Engineer: Which surface of the target does this nanobody cover? The target is a bacterial acyl-CoA thioester hydrolase, and I number each chain sequentially, with no antibody scheme.

Target sequence: MHTLPIQLRFNDIDTMGHVNNAVIMEFFDLGKARFFHECGFDTDMEDFTVMVVHVEVDFRGQIHLYDNVSVETAVERVGNKSLHLFQRVVKADGTLCAECRTVMSGYSRSAGTSAAIPDAVRALLTA

Starting nanobody: EVQLVESGGGVVQPGGSLRLSCVASRIALSINSNAWYRQTPGNQRDWLATITKGGKTAYADSVKGRFTVSRDNAKNTVYLQMNSLRPEDTALYYCRDERNSYWGQGTLVTVSS

Backbone model:
């Protein structure tokens, strides 16, 4: 799995002393963006892109300011027009804090509708 | 205007080798992913190989182990080394800048005995 260390900020902590659930969603987005960047998939191509169409999140444990956490990202599968991602937020000691499954749809700007994942993109995502 | 110019196509016997070149003008190939495609009459262009802006490479199963994509940033050129050529590799070969969808004019490769 791809791993992205997260630098926690003071403002990530809510009034209950833990990282806010909405902020954890931002960690998942950053992990996904970094994964695409490092595999060479250009999400801002002129015509083709991917768009999130479904997200499921389970919050498993609290995160505190001085915790050392990372976001892990993997491709579960690549369908014809869909990309299925699995992500976790984990502490350095292996504690599972959150899990996320994301479905993204391929999209063509010129056609204005969903589009098949190009073979070149599929190869980059599964290398 | 951006131009991609392929060269190096020709006639070769089965089992032979060719090296294709794609020279770009008015765009730096190093800042985008570059790819090779091929097309036979009556068919869509098939993706063959990609070299990313970071230098990672990926290949279609049909050419993996036989074809190698590379890039020379100083010459603004992408190459496709084709080894162990087969008659089914006969096609018009195109290079492409993947981000901006610029295509070359193509270079013809004919593999025949």
């Amino acid at each position: 799995m791809h791993t992205l260390p997260i630098q926690l900020r003071f403002n990530d902590i809510d009034t209950m002393g833990h990282v806010n659930n909405a902020v954890i969603m931002e960690f998942f987005d950053l992990g996904k963006a970094r994964f695409f960047h490092e595999c060479g998939f250009d999400t801002d191509m002129e015509d083709f892109t991917v768009m999130v169409v479904h997200v499921e999140v389970d919050f498993r444990g609290q995160i505190h300011l001085y915790d050392n956490v990372s976001v892990e990202t993997a491709v579960e599968r690549v369908g014809n027009k869909s990309l299925h991602l699995f992500q976790r937020v984990v502490k350095a000691d292996g504690t599972l804090c959150a899990e996320c499954r994301t479905v993204m749809s391929g999209y063509s700007r010129s056609a204005g509708t969903s589009a098949a994942i190009p073979d070149a993109v599929r190869a980059l995502l599964t290398a | 205007e951006v131009q991609l110019v392929e060269s190096g196509g020709g006639v070769v016997q089965p089992g032979g080798s060719l090296r294709l070149s794609c020279v770009a003008s008015r765009i730096a190939l190093s800042i985008n992913s570059n790819a090779w495609y091929r097309q036979t009459p009556g068919n869509q262009r098939d993706w063959l190989a990609t070299i990313t802006k970071g230098g990672k490479t990926a290949y279609a199963d049909s050419v993996k182990g036989r074809f190698t994509v590379s890039r020379d940033n100083a010459k603004n050129t992408v190459y496709l080394q084709m080894n162990s050529l087969r008659p089914e590799d006969t096609a018009l070969y195109y290079c492409r800048d993947e981000r901006n969808s610029y295509w070359g004019q193509g270079t013809l490769v004919t593999v025949s005995s």

Analyst: It covers an acidic loop and the face of a neighbouring helix. The binder's framework residue W47 rests on target D119, A120 and A123 in the helix, and T52 in CDR2 lies against target G40 in the loop. R99 in CDR3 forms salt bridges with target D42 and D44, while its backbone hydrogen-bonds to that of target E46. All structures and binding outcomes here are computational estimates, and none has been measured.

Engineer: Call the best design at any point the parent. What does N100P in CDR3 do?

Analyst: It is predicted to diminish binding, so the parent stays. Binder N100 only grazes target E46, yet the mutant has no reliable docked pose. Proline restricts the backbone, which may disturb the hydrogen bond made by the adjacent R99.

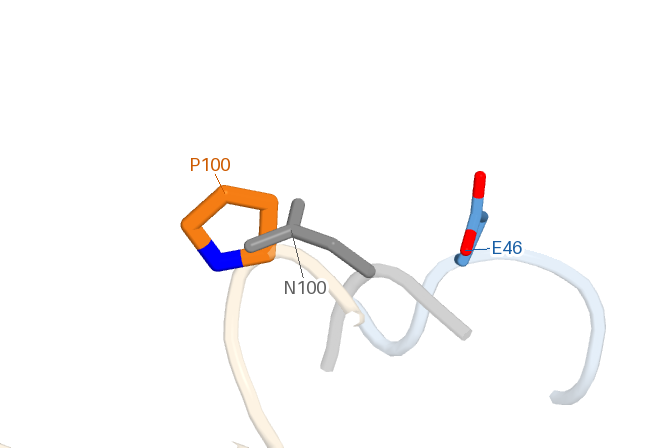
N100P beside target E46, with the old side chain gray, the new one orange and the target blue. Throughout, dashed lines are the polar contacts of just the one model drawn; some don't hold up in repeat predictions, and the text doesn't count them.

Engineer: And E98L, on the other side of R99?

Analyst: Predicted binding diminishes here too, and the mutation is dropped. Binder E98 makes marginal contact with target M45 and A120, and with leucine the complex cannot be placed confidently. Removing a negative charge near an acidic loop might seem helpful, and these contacts do not explain the loss.

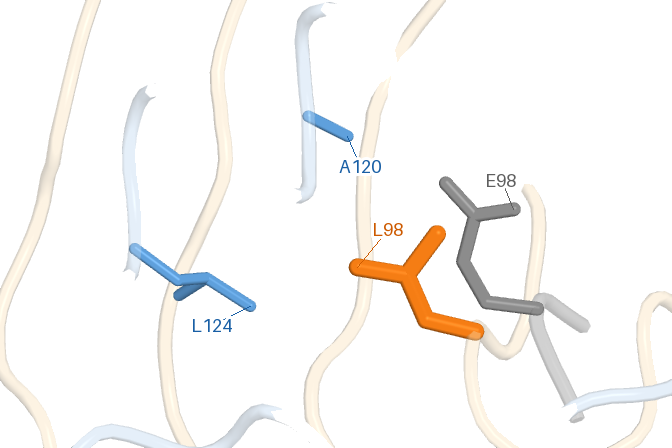
E98L with target A120 and L124.

Engineer: What about S101R, further along CDR3?

Analyst: This mutant is predicted to diminish binding sharply, so serine stays. S101 just brushes target E46, while the arginine version has no dependable pose. A positive charge should suit this surface, so the difficulty may be arginine's bulk.

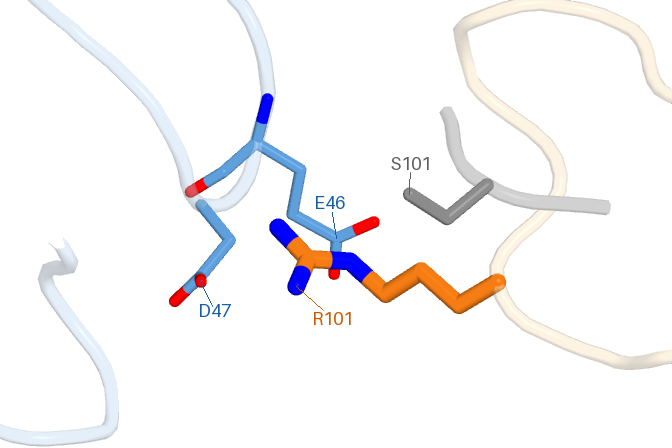
S101R, laid onto the earlier design's pose, with target E46 and D47.

Engineer: How does R99K fare?

Analyst: It is predicted to boost binding and becomes the parent. Lysine keeps the salt bridge to target D44 and the backbone bond to E46, but only packs against D42, where arginine forms a bridge. Elsewhere, binder K56 gains a hydrogen bond to the backbone of target E38. The slimmer cation may let the nanobody settle more favorably.

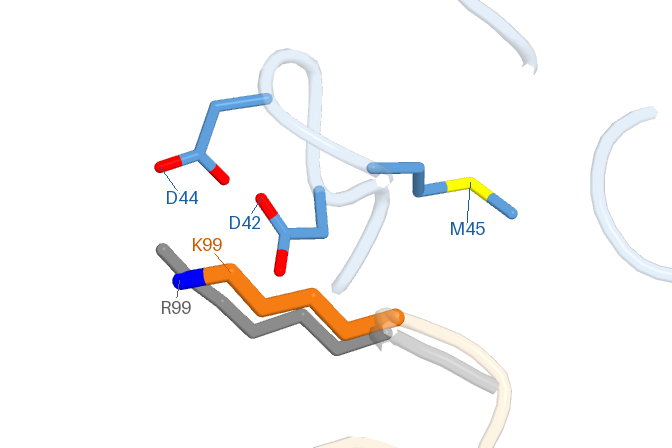
R99K with target D42, D44 and M45.

Engineer: Staying at that position, what does K99Y do?

Analyst: Binding is predicted to diminish greatly, and lysine is kept. The parent's contacts with target D42, D44 and E46 give way to an uncertain pose. Tyrosine is bulky and neutral, so it probably cannot replace a flexible cation among these carboxylates.

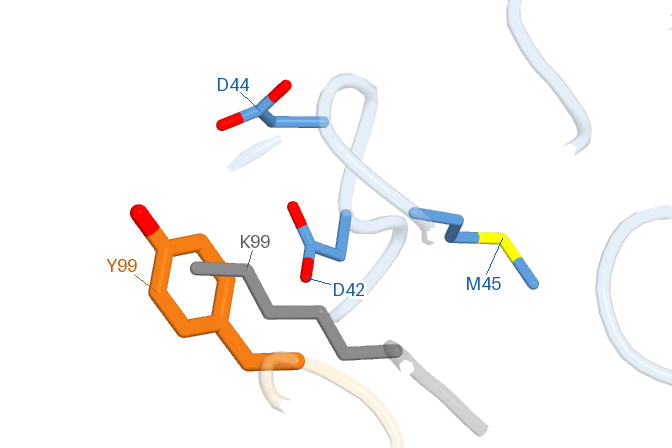
K99Y with target D42, D44 and M45.

Engineer: What happens with S101H?

Analyst: It is predicted to diminish binding substantially and is set aside. Histidine makes more contact than serine, lying against target M45 and E46 and hydrogen-bonding to the E46 backbone, and binder K99 gains a salt bridge to target D42. However, K99 loses its backbone bond to target E46, and binder K56 loses its bond to target E38. The new contacts seem to displace more valuable ones.

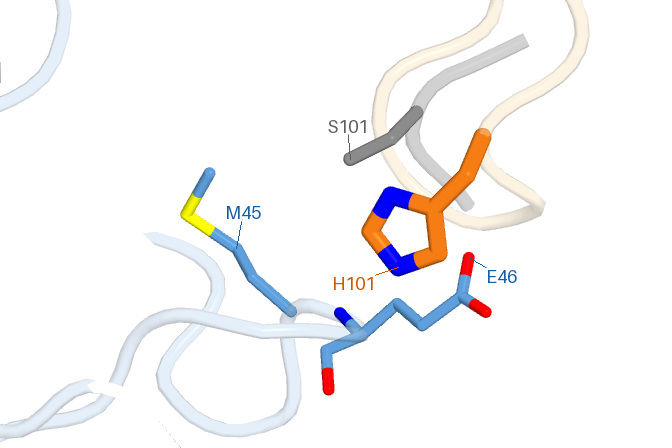
S101H with target M45 and E46.

Engineer: And E98P in CDR3?

Analyst: Predicted binding diminishes steeply, so glutamate remains. In place of its light contact with target M45 and A120, there is no trustworthy pose. Since leucine is also unfavorable, glutamate may help support the shape of CDR3, with proline adding a backbone constraint.

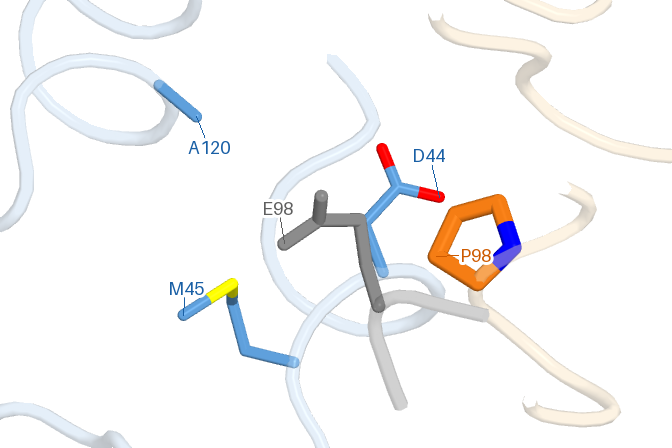
E98P with target D44, M45 and A120.

Engineer: Moving to CDR1, how about S33E?

Analyst: The mutation is predicted to diminish binding severely and is not kept. Binder S33 sits at the edge of target G40, and the mutant cannot be docked with confidence. A longer, negative side chain may be repelled by the acidic loop.

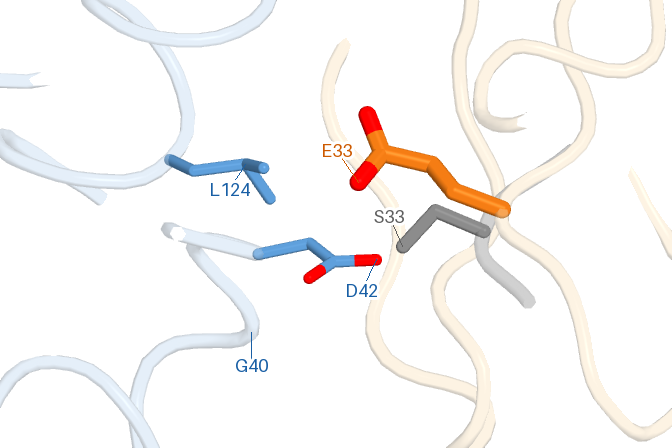
S33E with target G40, D42 and L124.

Engineer: What does T50R/N100D do, changing CDR2 and CDR3 together?

Analyst: The pair is predicted to diminish binding sharply, and neither is carried forward. In the parent, T50 skims target A120 and N100 skims target E46, whereas the mutant's placement is uncertain. Arginine could crowd the helix, or aspartate could repel E46, but their effects cannot be separated.

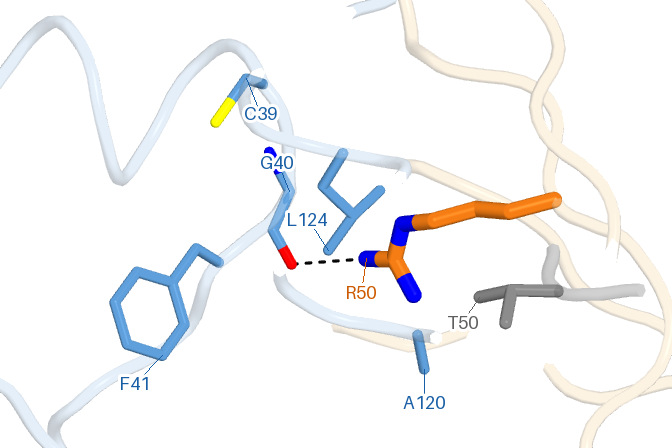
T50R with target C39, G40, F41, A120 and L124.

Engineer: What happens with S101G?

Analyst: Glycine is predicted to boost binding, making this mutant the parent. Like serine, it hardly contacts target E46. The gains lie elsewhere: binder R96 forms a salt bridge with target E46, and binder K99 forms one with target D42. Removing the side chain may give CDR3 the room or flexibility to align those charges.

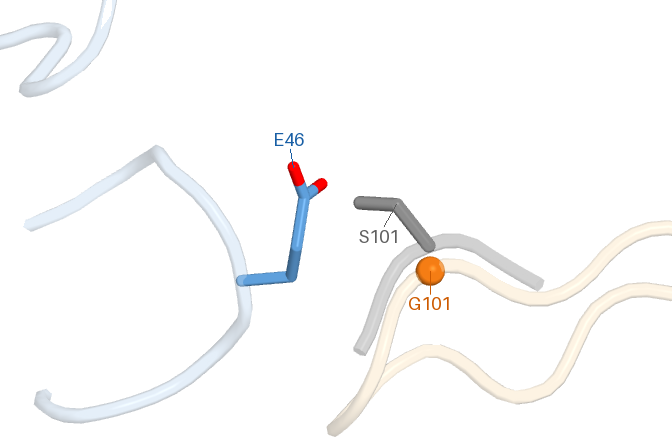
S101G with target E46.

Engineer: And G101V from there?

Analyst: It is predicted to diminish binding greatly, so glycine stays. Valine presses against target E46, which glycine scarcely reaches, but binder K99 loses its backbone bond to that residue. Histidine costs the same bond, suggesting that bulk at 101 pushes the two backbones out of alignment.

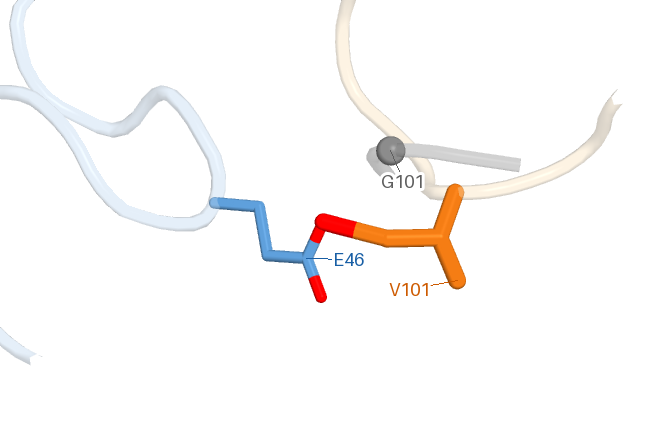
G101V with target E46.

Engineer: How does T52I in CDR2 fare?

Analyst: Binding is predicted to diminish, and threonine is retained. Isoleucine still lies against target G40 and adds contact with target L124, so the contacts alone do not account for the result. Threonine's smaller size or its hydroxyl may better suit a spot beside the loop's polar backbone.

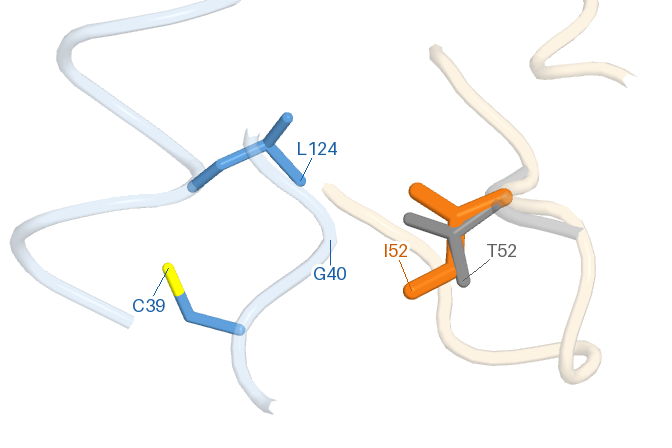
T52I with target C39, G40 and L124.

Engineer: What about S33N/T57L, in CDR1 and CDR2?

Analyst: Together they are predicted to boost binding, and both enter the parent. Where serine only grazes target G40, N33 hydrogen-bonds to its backbone, something a neutral amide can do without glutamate's charge. Binder K56 also gains packing against target C39, and binder E98 gains a backbone-to-backbone bond with target E46. Neither residue at 57 has a consistent target contact, so N33 offers the more direct explanation, but neither mutation is tested alone.

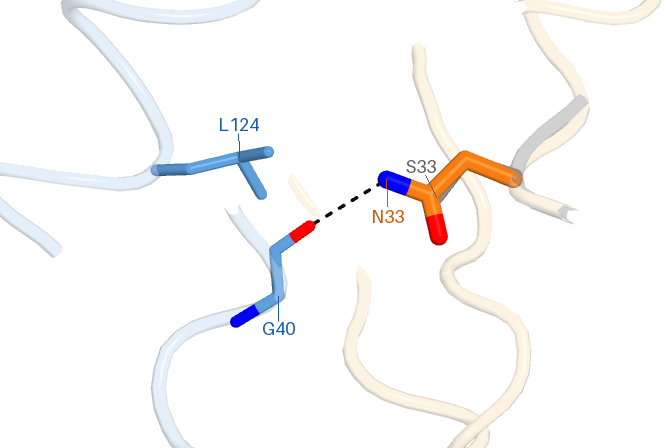
S33N with target G40 and L124.

Engineer: What does L57T/N100H do?

Analyst: Predicted binding is essentially unchanged, and the parent stands. Position 57 still has no lasting contact, and histidine at 100 brushes target E46 as asparagine does. The mutant loses the packing of binder K56 on target C39, along with the bonds from binder R96 and E98 to target E46. Why those losses cost so little is unclear.

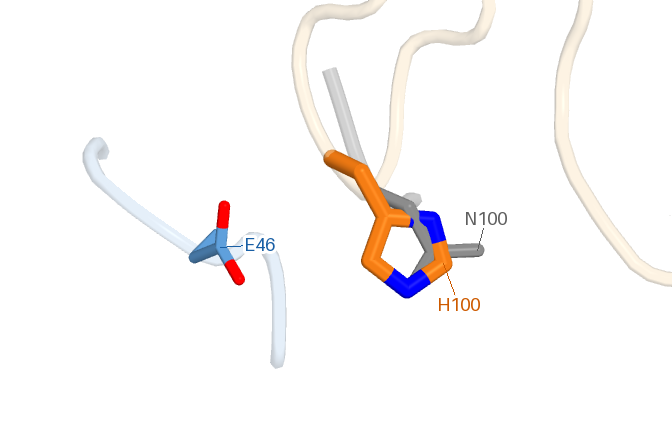
N100H with target E46.

Engineer: And K56R in CDR2?

Analyst: This leaves predicted binding about level, so lysine stays. Lysine rests against target C39, while arginine packs against both C39 and L124 and hydrogen-bonds to their backbones. Either long cation appears acceptable, and the extra contacts bring no clear advantage.

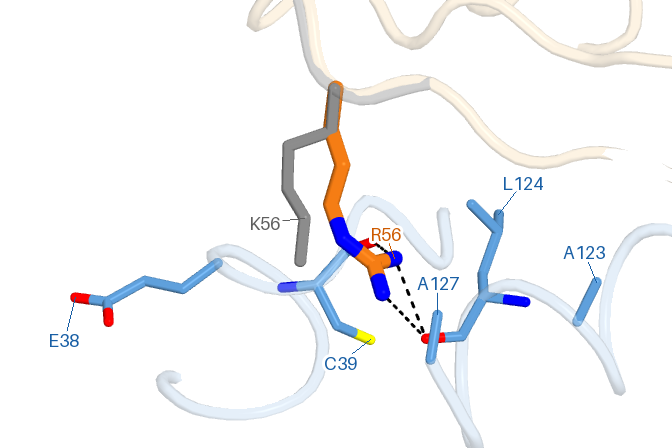
K56R with target E38, C39, A123, L124 and A127.

Engineer: How about K53Y/K99N, in CDR2 and CDR3?

Analyst: The combination is predicted to diminish binding severely and is dropped. Binder K53 hardly reaches target H37, whereas tyrosine packs against it and forms hydrogen bonds, including one to its backbone. But N99 only skims target D44, M45 and E46, lacking lysine's salt bridge to D42 and backbone bond to E46. Binder E98 also loses its bond to target E46, and binder K56 shifts from target C39 to A127. Losing the cation at 99 is a plausible cause, consistent with K99Y, though K53Y may contribute.

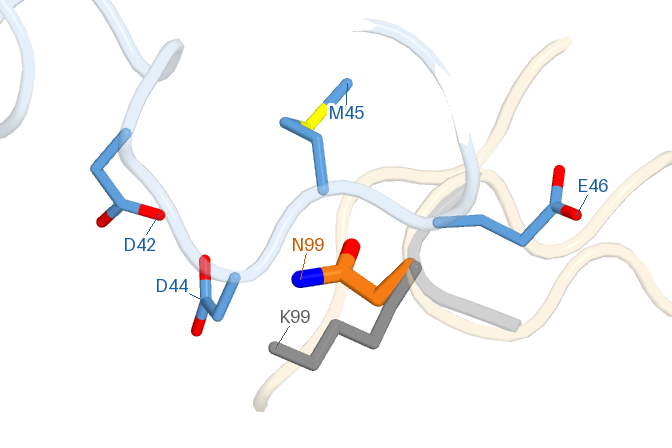
K99N with target D42, D44, M45 and E46.

Engineer: Which design comes out best overall?

Analyst: The one carrying S33N/T57L/R99K/S101G. Together these mutations are predicted to boost binding greatly over the starting nanobody, and the interface is modelled with confidence.

Its sequence is: EVQLVESGGGVVQPGGSLRLSCVASRIALSINNNAWYRQTPGNQRDWLATITKGGKLAYADSVKGRFTVSRDNAKNTVYLQMNSLRPEDTALYYCRDEKNGYWGQGTLVTVSS

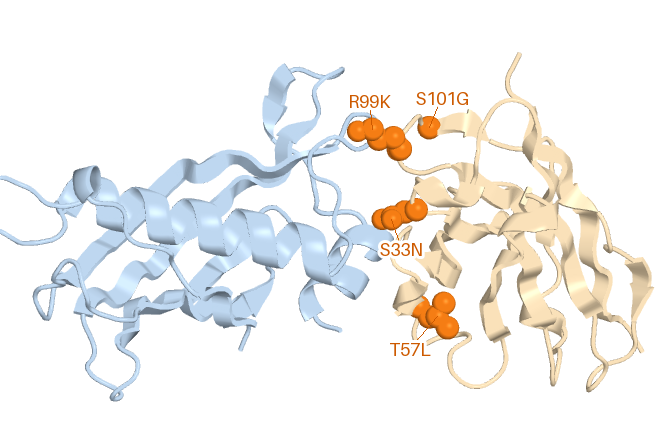
The final complex, with the target pale blue, the binder pale orange and the side chains that differ from the start as orange spheres.

Engineer: So what does this target want from a binder?

Analyst: The predictions favor a CDR3 that brings positive charges to the acidic loop while lying backbone to backbone with it. Binder K99 pairs with target D42, binder R96 pairs with target E46, and the backbones of binder E98 and K99 both bond to that of E46. Lysine is preferred to arginine at 99, glutamate to leucine or proline at 98, and glycine to everything else tried at 101.

Around that core, the favored design has a neutral amide at 33 bonding to the backbone of target G40, a small threonine at 52 against the same glycine, and a long cation at 56 beside target C39. Binder W47 covers the helix at target D119, A120 and A123, although neither it nor R96 is varied here.

The predictions argue against bulk at 101, proline at 98 or 100, a negative charge at 33, and loss of the positive charge at 99. Extra contact alone is a poor guide, especially when it costs the backbone pairing between CDR3 and target E46.